# Side-chain swaps in a nanobody against a bacterial nucleotidyltransferase

The target was a bacterial nucleotidyltransferase.

Target sequence: MSQLNTDYYARCIATLDKAFTTLKHLTSDDDLYDIYRAACVKEFEIILEQTGKLLKKCLKPYFASSKQVDQLNFKDVFRYAAKHGLLELAEAERWLQYRDNRNDTAHDYGAGFADDTLVLLPQFIQDAYRVNEVIKNQP

Starting nanobody, numbered sequentially rather than by an antibody scheme: EVQLVESGGGLVQPGRSLTLSCAASGFTVTDNVAGWYRQAPGKQRELVAAIYGGYIKYADSVKGRFTISRDNAKNSIYLQMNSLRPEDTALYYCAAFDLDTIGRYWGQGTQVTVSS

Computed backbone of the complex, before any changes:
Amino acid sequence: MSQLNTDYYARCIATLDKAFTTLKHLTSDDDLYDIYRAACVKEFEIILEQTGKLLKKCLKPYFASSKQVDQLNFKDVFRYAAKHGLLELAEAERWLQYRDNRNDTAHDYGAGFADDTLVLLPQFIQDAYRVNEVIKNQP
Amino acid sequence: EVQLVESGGGLVQPGRSLTLSCAASGFTVTDNVAGWYRQAPGKQRELVAAIYGGYIKYADSVKGRFTISRDNAKNSIYLQMNSLRPEDTALYYCAAFDLDTIGRYWGQGTQVTVSS
């Protein structure tokens, strides 16, 4: 049975949570607004990647070999996590949408991605805390 | 307790270079926002450069001339200042912005004077 260390994952979530809280207290003309926004986007990307990696490890007992699990793509990890009751179906679907990272408006500017990510963060942070608890509680 | 200690200031001729250093204790540079501010006589303190993770921001007046960097093993940040101008004359402060406590911390400053 694998015992997973989630210390790094938990720190990334806490950092995102505090960076987002700090950003919400800044006006957009504050000299640090852009760097806190960039920090939020960067932590979102790190947490998203780490979630897939850690859940993949949690899925190993449900497969005949570790090689089968190691070959799962990101979306399959979340679909199998829902199938095996690690996540609720709605939860898993939100993680697929986070990975898709779709903007509601398709524009030439990259700045829209950062702001679209910020909209996701209230739910994303709660979902990430939930996944951390799921991973910590694996036998 | 957070402590920030700047060094590397001095008097230099226009067009020359200086490197500022800031050693941090009680604060982990890798985990937080850190940077450099400066204050010229009669002016407000202004951001020069800030760094967090892979993201770096520069003031427009220093882009292409100044470079911020960090050394995680030494828990330090640096400001390489090239092509210095008299307008860069200021007291330069190392700054730290703790994401956990939302605290802003400042060093005592190091004077940079650029004159003929």
């Amino acid at each position: 049975m694998s015992q997973l260390n989630t210390d790094y994952y938990a720190r990334c979530i806490a950092t995102l949570d505090k960076a987002f809280t700090t950003l919400k207290h800044l006006t957009s003309d504050d000299d640090l607004y852009d760097i806190y926004r960039a920090a939020c986007v960067k932590e979102f990307e790190i947490i998203l990647e780490q979630t897939g990696k850690l859940l993949k490890k949690c899925l190993k007992p449900y497969f005949a070999s570790s090689k089968q699990v190691d070959q799962l793509n990101f979306k399959d990890v979340f679909r199998y996590a829902a199938k095996h009751g690690l996540l609720e179906l709605a939860e898993a679907e939100r993680w697929l949408q986070y990975r898709d990272n779709r903007n509601d408006t398709a524009h030439d500017y990259g700045a829209g991605f950062a702001d679209d990510t910020l909209v996701l963060l209230p739910q994303f942070i709660q979902d990430a805390y939930r996944v951390n608890e799921v991973i910590k509680n694996q036998p | 307790e957070v402590q920030l200690v700047e060094s590397g200031g001095g008097l230099v001729q226009p067009g020359r270079s200086l490197t500022l250093s800031c050693a941090a204790s009680g604060f982990t540079v890798t985990d937080n926002v850190a940077g450099w501010y400066r204050q010229a006589p009669g002016k407000q303190r202004e951001l020069v450069a800030a760094i967090y993770g892979g993201y770096i921001k520069y003031a427009d007046s220093v882009k292409g001339r100044f470079t911020i960097s960090r050394d995680n093993a030494k828990n330090s940040i640096y400001l390489q200042m090239n092509s210095l101008r008299p307008e860069d004359t200021a007291l330069y402060y190392c700054a730290a912005f703790d994401l956990d406590t939302i605290g802003r911390y400042w060093g005592q400053g190091t004077q940079v004077t650029v004159s003929s």

All structures and binding changes described here were predicted by computation, and none was measured.

## 1. Leucine in place of Tyr55

With leucine in place of Tyr55 in the binder's CDR2, predicted affinity stayed about the same. The tyrosine had rested against target Asp34, Ile35 and Ala38, whereas leucine met Ala38 and Lys42. One set of packing contacts may have compensated for the other. The starting design remained the parent, the best design so far and the basis for the next swap.

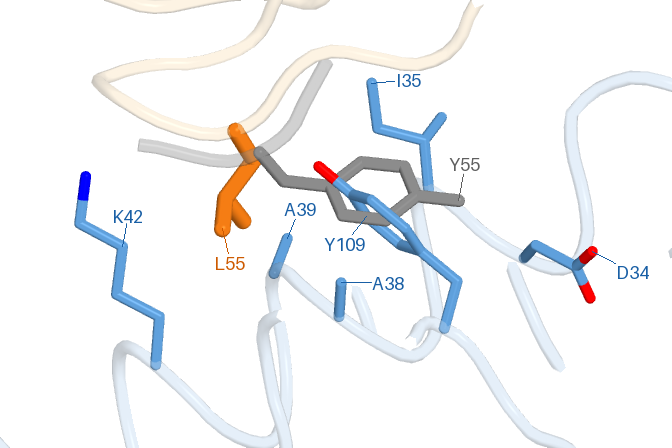
Leucine (orange) in place of binder Tyr55 (gray), with target residues including Asp34, Ile35, Ala38 and Lys42 in blue. Here and below, any dashes link polar atoms that lie close in one sampled model; the text goes by what most predictions agree on, which may be fewer bonds.

## 2. Asparagine in place of Asp100

Asparagine in place of Asp100 in CDR3 left predicted affinity essentially unchanged. The aspartate had lain against target Lys18 and hydrogen-bonded to it through its own backbone, while asparagine made no lasting target contact. Those interactions apparently contributed little, and the parent was kept.

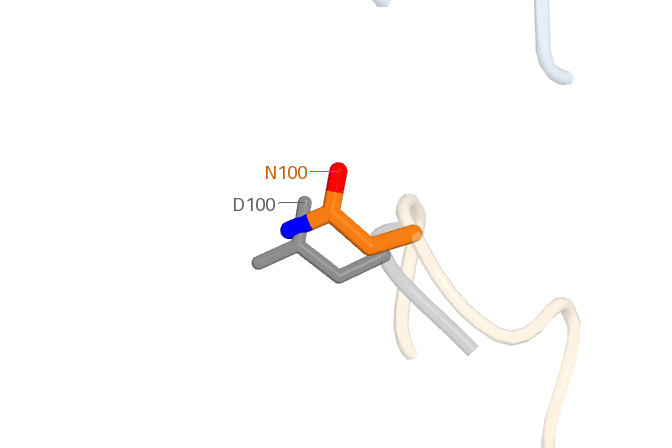
Asparagine in place of binder Asp100, with the old binder overlaid on the new pose and no target residue near enough to draw.

## 3. Arginine in place of Gly54

Arginine in place of Gly54 in CDR2 was predicted to boost binding. Glycine had made no stable contact, but the long, positively charged arginine formed a salt bridge with target Glu43. Binder Tyr52 also gained packing against target Thr15 and a hydrogen bond to its backbone, and binder Val33 met target Leu32. The charge pair probably helped both directly and by settling its neighbours. This variant became the parent.

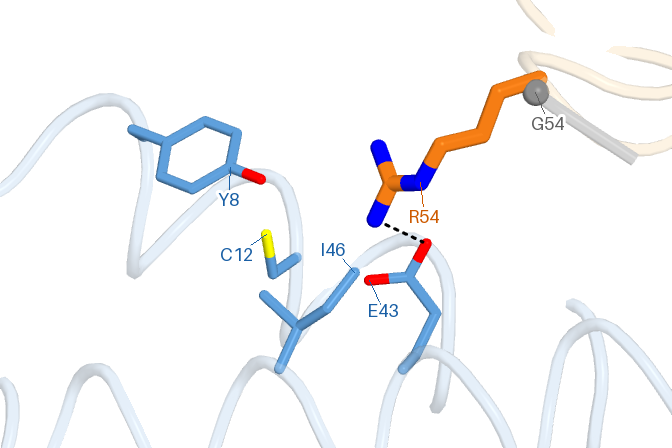
Arginine in place of binder Gly54 near target Tyr8, Cys12, Glu43 and Ile46, with the old binder overlaid on the new pose.

## 4. Tryptophan in place of Arg54

Predicted affinity fell with tryptophan in place of Arg54. The ring leaned on target Lys42, but the salt bridge to target Glu43 disappeared, as did the hydrogen bond from binder Tyr52 to the backbone of target Thr15. Aromatic bulk seemed a poor substitute for charge, and arginine stayed.

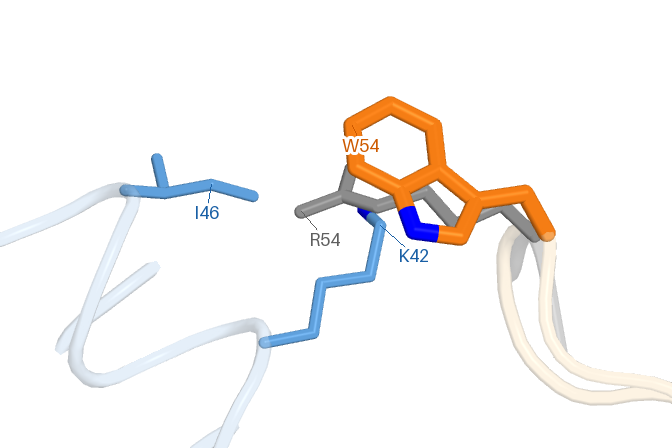
Tryptophan in place of binder Arg54 near target Lys42 and Ile46, with the old binder overlaid on the new pose.

## 5. Leucine in place of Tyr52

Leucine in place of Tyr52 in CDR2 gave lower predicted affinity. Tyrosine had contacted target Thr15, Ala19, Ile35, Tyr36 and Ala39 and hydrogen-bonded to the Thr15 backbone. Leucine reached only Ile35 and Ala39, and binder Arg104 lost a salt bridge with target Asp31. The site probably needed both the broad ring and its hydroxyl, and the swap was dropped.

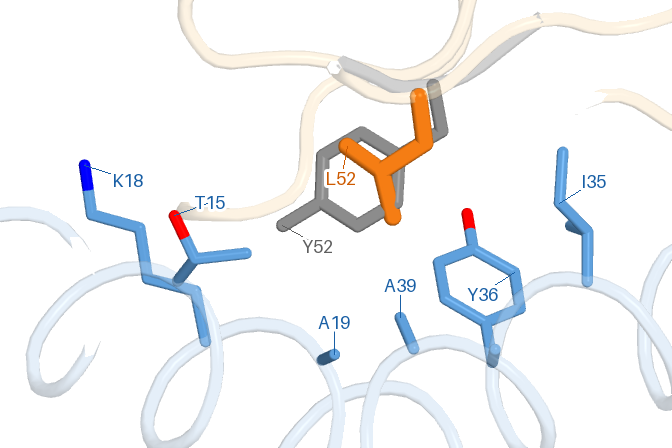
Leucine in place of binder Tyr52 among target Thr15, Lys18, Ala19, Ile35, Tyr36 and Ala39.

## 6. Phenylalanine in place of Ile56

Phenylalanine in place of Ile56 in CDR2 was predicted to diminish binding. Isoleucine had only grazed target Ile35, and phenylalanine found no consistent contact. Next door, binder Lys57 lost its hydrogen bond to the backbone of target Asp31, suggesting that the ring disturbed the loop. The parent kept its isoleucine.

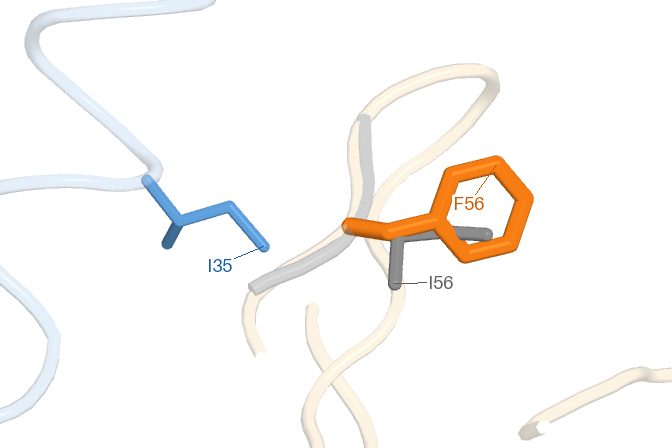
Phenylalanine in place of binder Ile56, shown with target Ile35.

## 7. Asparagine in place of Arg54

With asparagine in place of Arg54, predicted affinity was lower. The short, neutral amide merely brushed target Lys42 and could not replace the salt bridge to target Glu43. Binder Tyr55 lost its packing and hydrogen bond with that glutamate, and binder Tyr52 lost its bond to the target Thr15 backbone. Although binder Asp100 gained contact with target Lys18, polarity alone appeared insufficient at position 54, and arginine was retained.

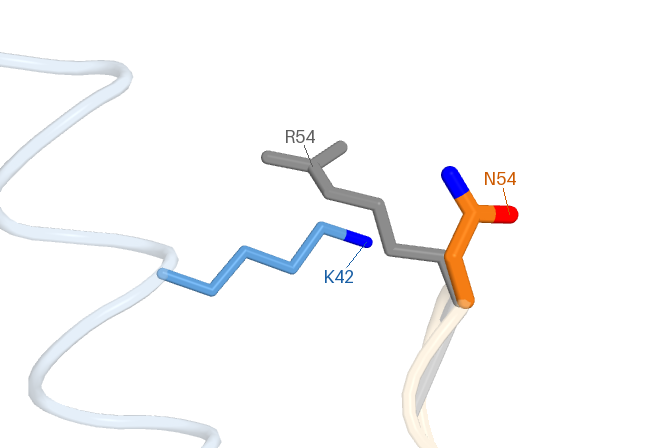
Asparagine in place of binder Arg54 near target Lys42, with the old binder overlaid on the new pose.

## 8. Valine in place of Leu99

Valine in place of Leu99 in CDR3 made no appreciable difference to predicted affinity. Leucine had touched target Lys18, Thr22 and Tyr36, while the shorter valine reached only Lys18. The extra nonpolar contact therefore seemed to be worth little. The parent did not change.

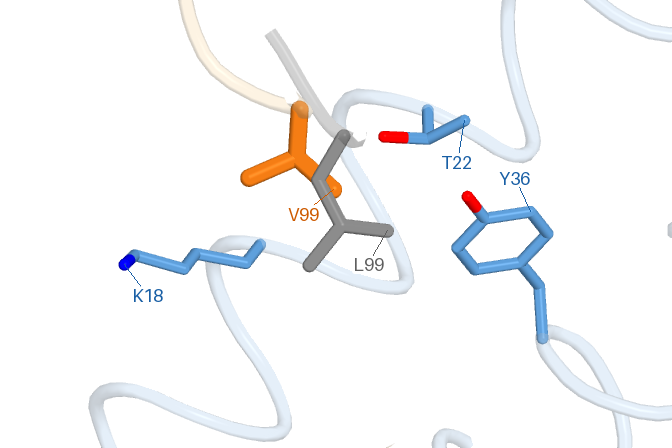
Valine in place of binder Leu99 beside target Lys18, Thr22 and Tyr36.

## 9. Leucine in place of Arg54

Leucine in place of Arg54 made predicted affinity fall. The salt bridge with target Glu43 was gone, and leucine found no regular partner. Binder Tyr52 lost both its packing and its hydrogen bond at target Thr15, while binder Val33 traded target Leu32 for Ile35. The contacts that had arrived with arginine thus left with it, supporting its proposed role as an anchor. The swap was discarded.

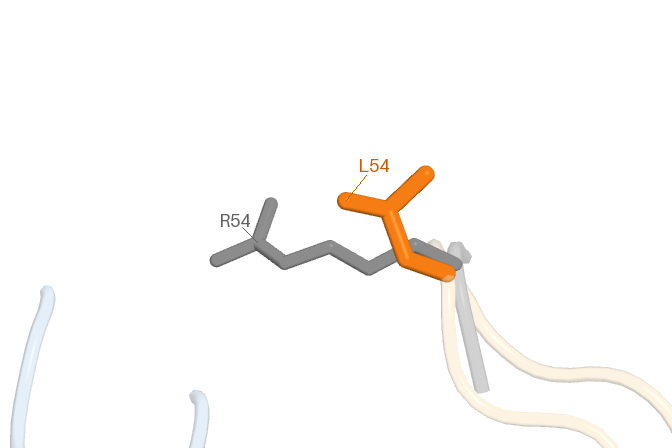
Leucine in place of binder Arg54, with the old binder overlaid on the new pose and no target residue near enough to draw.

## 10. Leucine in place of Val33

Predicted affinity rose with leucine in place of Val33 in CDR1. In the parent, valine had sat against target Leu32 and Tyr36. Leucine, one carbon longer, kept both and reached Ile35 as well, probably burying this hydrophobic patch more completely. The swap was carried forward alongside Arg54.

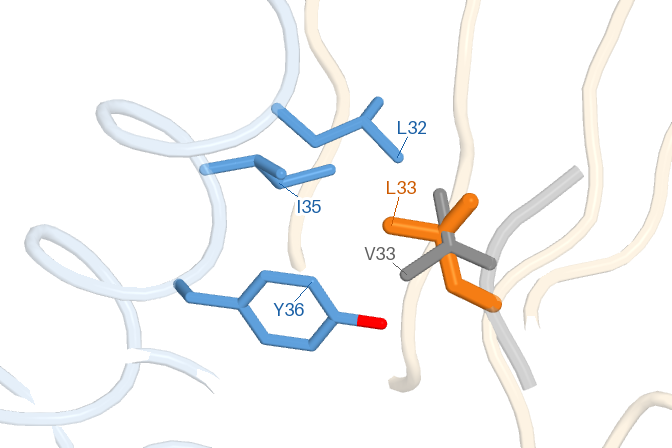
Leucine in place of binder Val33 beside target Leu32, Ile35 and Tyr36.

## 11. Alanine in place of Gly53

Alanine in place of Gly53 in CDR2 gave higher predicted affinity. Glycine had had no persistent contact, and the added methyl group only skimmed target Thr15, which hardly explained the gain. Alanine allows fewer backbone conformations than glycine, so it may have steadied the loop between binder Tyr52 and Arg54. This variant became the parent.

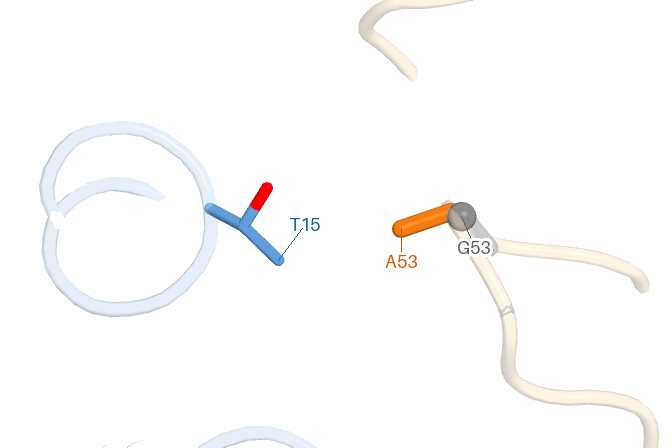
Alanine in place of binder Gly53, shown with target Thr15.

## 12. Serine in place of Leu99

Serine in place of Leu99 was predicted to boost binding. In this parent, leucine had lain against target Lys18 and Thr22. Serine kept the Lys18 contact and hydrogen-bonded to Thr22, although binder Tyr55 lost its packing against target Ala38. Since shortening the side chain to valine had made little difference, the hydroxyl was a likelier cause than small size alone. Ser99 joined the parent.

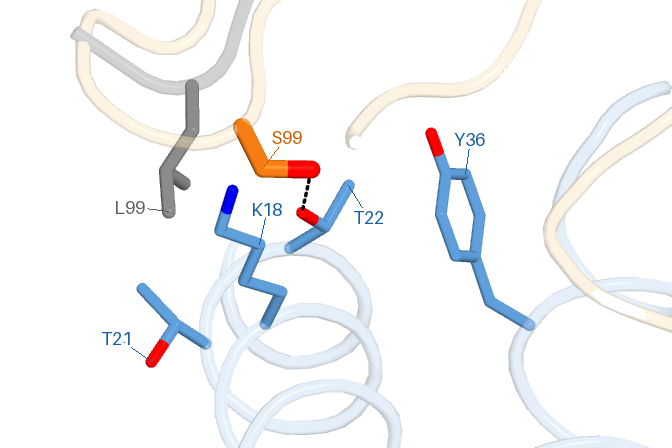
Serine in place of binder Leu99 near target Lys18, Thr21, Thr22 and Tyr36.

## 13. Phenylalanine in place of Leu33

With phenylalanine in place of Leu33, predicted affinity fell sharply. The ring touched the same target residues as leucine: Leu32, Ile35 and Tyr36. Elsewhere, however, binder Leu47 lost contact with target Leu32, and binder Lys57 lost both its packing against target Ile35 and its bond to the target Asp31 backbone. The ring may have overfilled a space that leucine fitted, propping the surrounding surfaces apart. Leucine stayed.

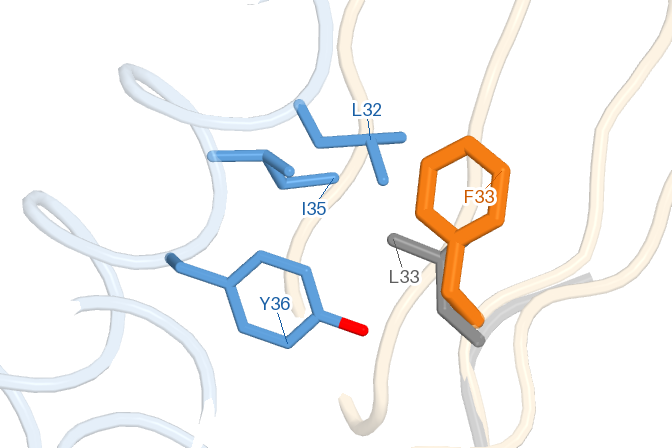
Phenylalanine in place of binder Leu33 beside target Leu32, Ile35 and Tyr36.

## 14. Isoleucine in place of Ala53

Isoleucine in place of Ala53 gave far lower predicted affinity. It pressed against target Thr15, which alanine had only grazed, but binder Tyr52 lost its packing and hydrogen bond there. The backbone of the binder's own Asp31 also lost a hydrogen bond to target Lys18, although binder Asp100 gained a salt bridge with that lysine. The branched side chain probably crowded out more valuable contacts than it supplied, and alanine was retained.

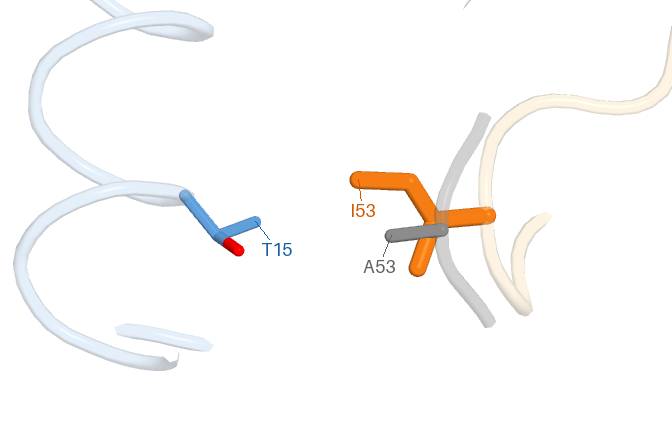
Isoleucine in place of binder Ala53, shown with target Thr15.

## 15. Tryptophan in place of Arg54 in the updated parent

Tryptophan in place of Arg54, now alongside Leu33, Ala53 and Ser99, was again predicted to diminish binding. Here arginine had hydrogen-bonded to target Tyr8 and rested against Ile46, besides pairing with Glu43. Tryptophan held no stable target contact, so losing those interactions was the likely cause. The parent was kept.

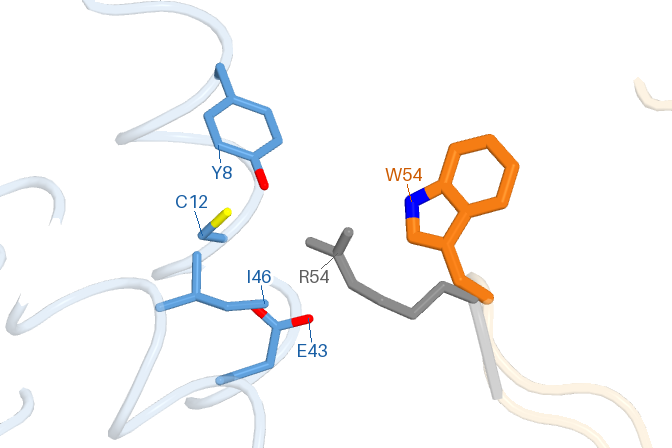
Tryptophan in place of binder Arg54 near target Tyr8, Cys12, Glu43 and Ile46.

## What this target wants from a binder

The best design was variant 12, which carried Leu33, Ala53, Arg54 and Ser99. Its predicted affinity was far higher than that of the starting nanobody, and its interface was modelled with confidence.

Final sequence: EVQLVESGGGLVQPGRSLTLSCAASGFTVTDNLAGWYRQAPGKQRELVAAIYARYIKYADSVKGRFTISRDNAKNSIYLQMNSLRPEDTALYYCAAFDSDTIGRYWGQGTQVTVSS

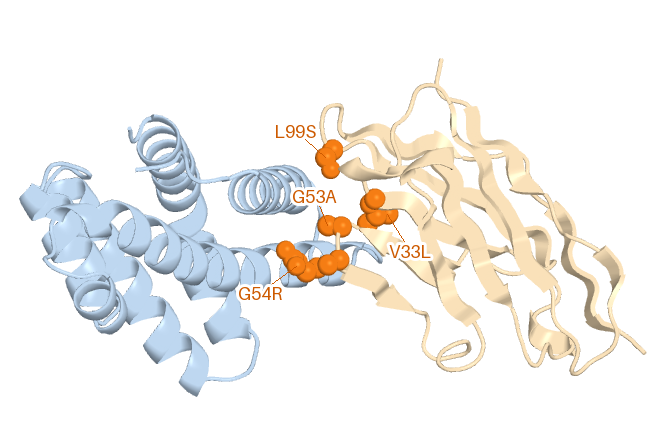
The whole final complex, with the target in pale blue, the binder in pale orange and the side chains that differ from the start as orange spheres.

On this largely helical site, the predictions favored an interface built around CDR2 and position 33 of CDR1. Binder position 54 did best with a long, positive arginine facing target Glu43. Position 52 preferred tyrosine to leucine, probably for its broad packing and its hydrogen bonding to the target backbone. Position 33 suited a medium-sized leucine against target Leu32, Ile35 and Tyr36, and position 53 a small alanine. In CDR3, position 99 favored a serine that could bond to target Thr22.

Other binder residues completed the modelled interface. Lys57 and Arg104 formed salt bridges with target Asp34 and Asp30, respectively, while binder Tyr37, Leu47 and Phe97 gathered around target Asp31 and Leu32. These were never swapped, so their preferences remained untested. Binder Tyr55 and Asp100 each tolerated the one replacement tried.

The predictions argued against giving up the charge at binder position 54 or the tyrosine at 52, and against adding bulk through phenylalanine at 33 or 56 or isoleucine at 53. Overall, they favored side chains that matched the local chemistry and left room for their neighbours' contacts.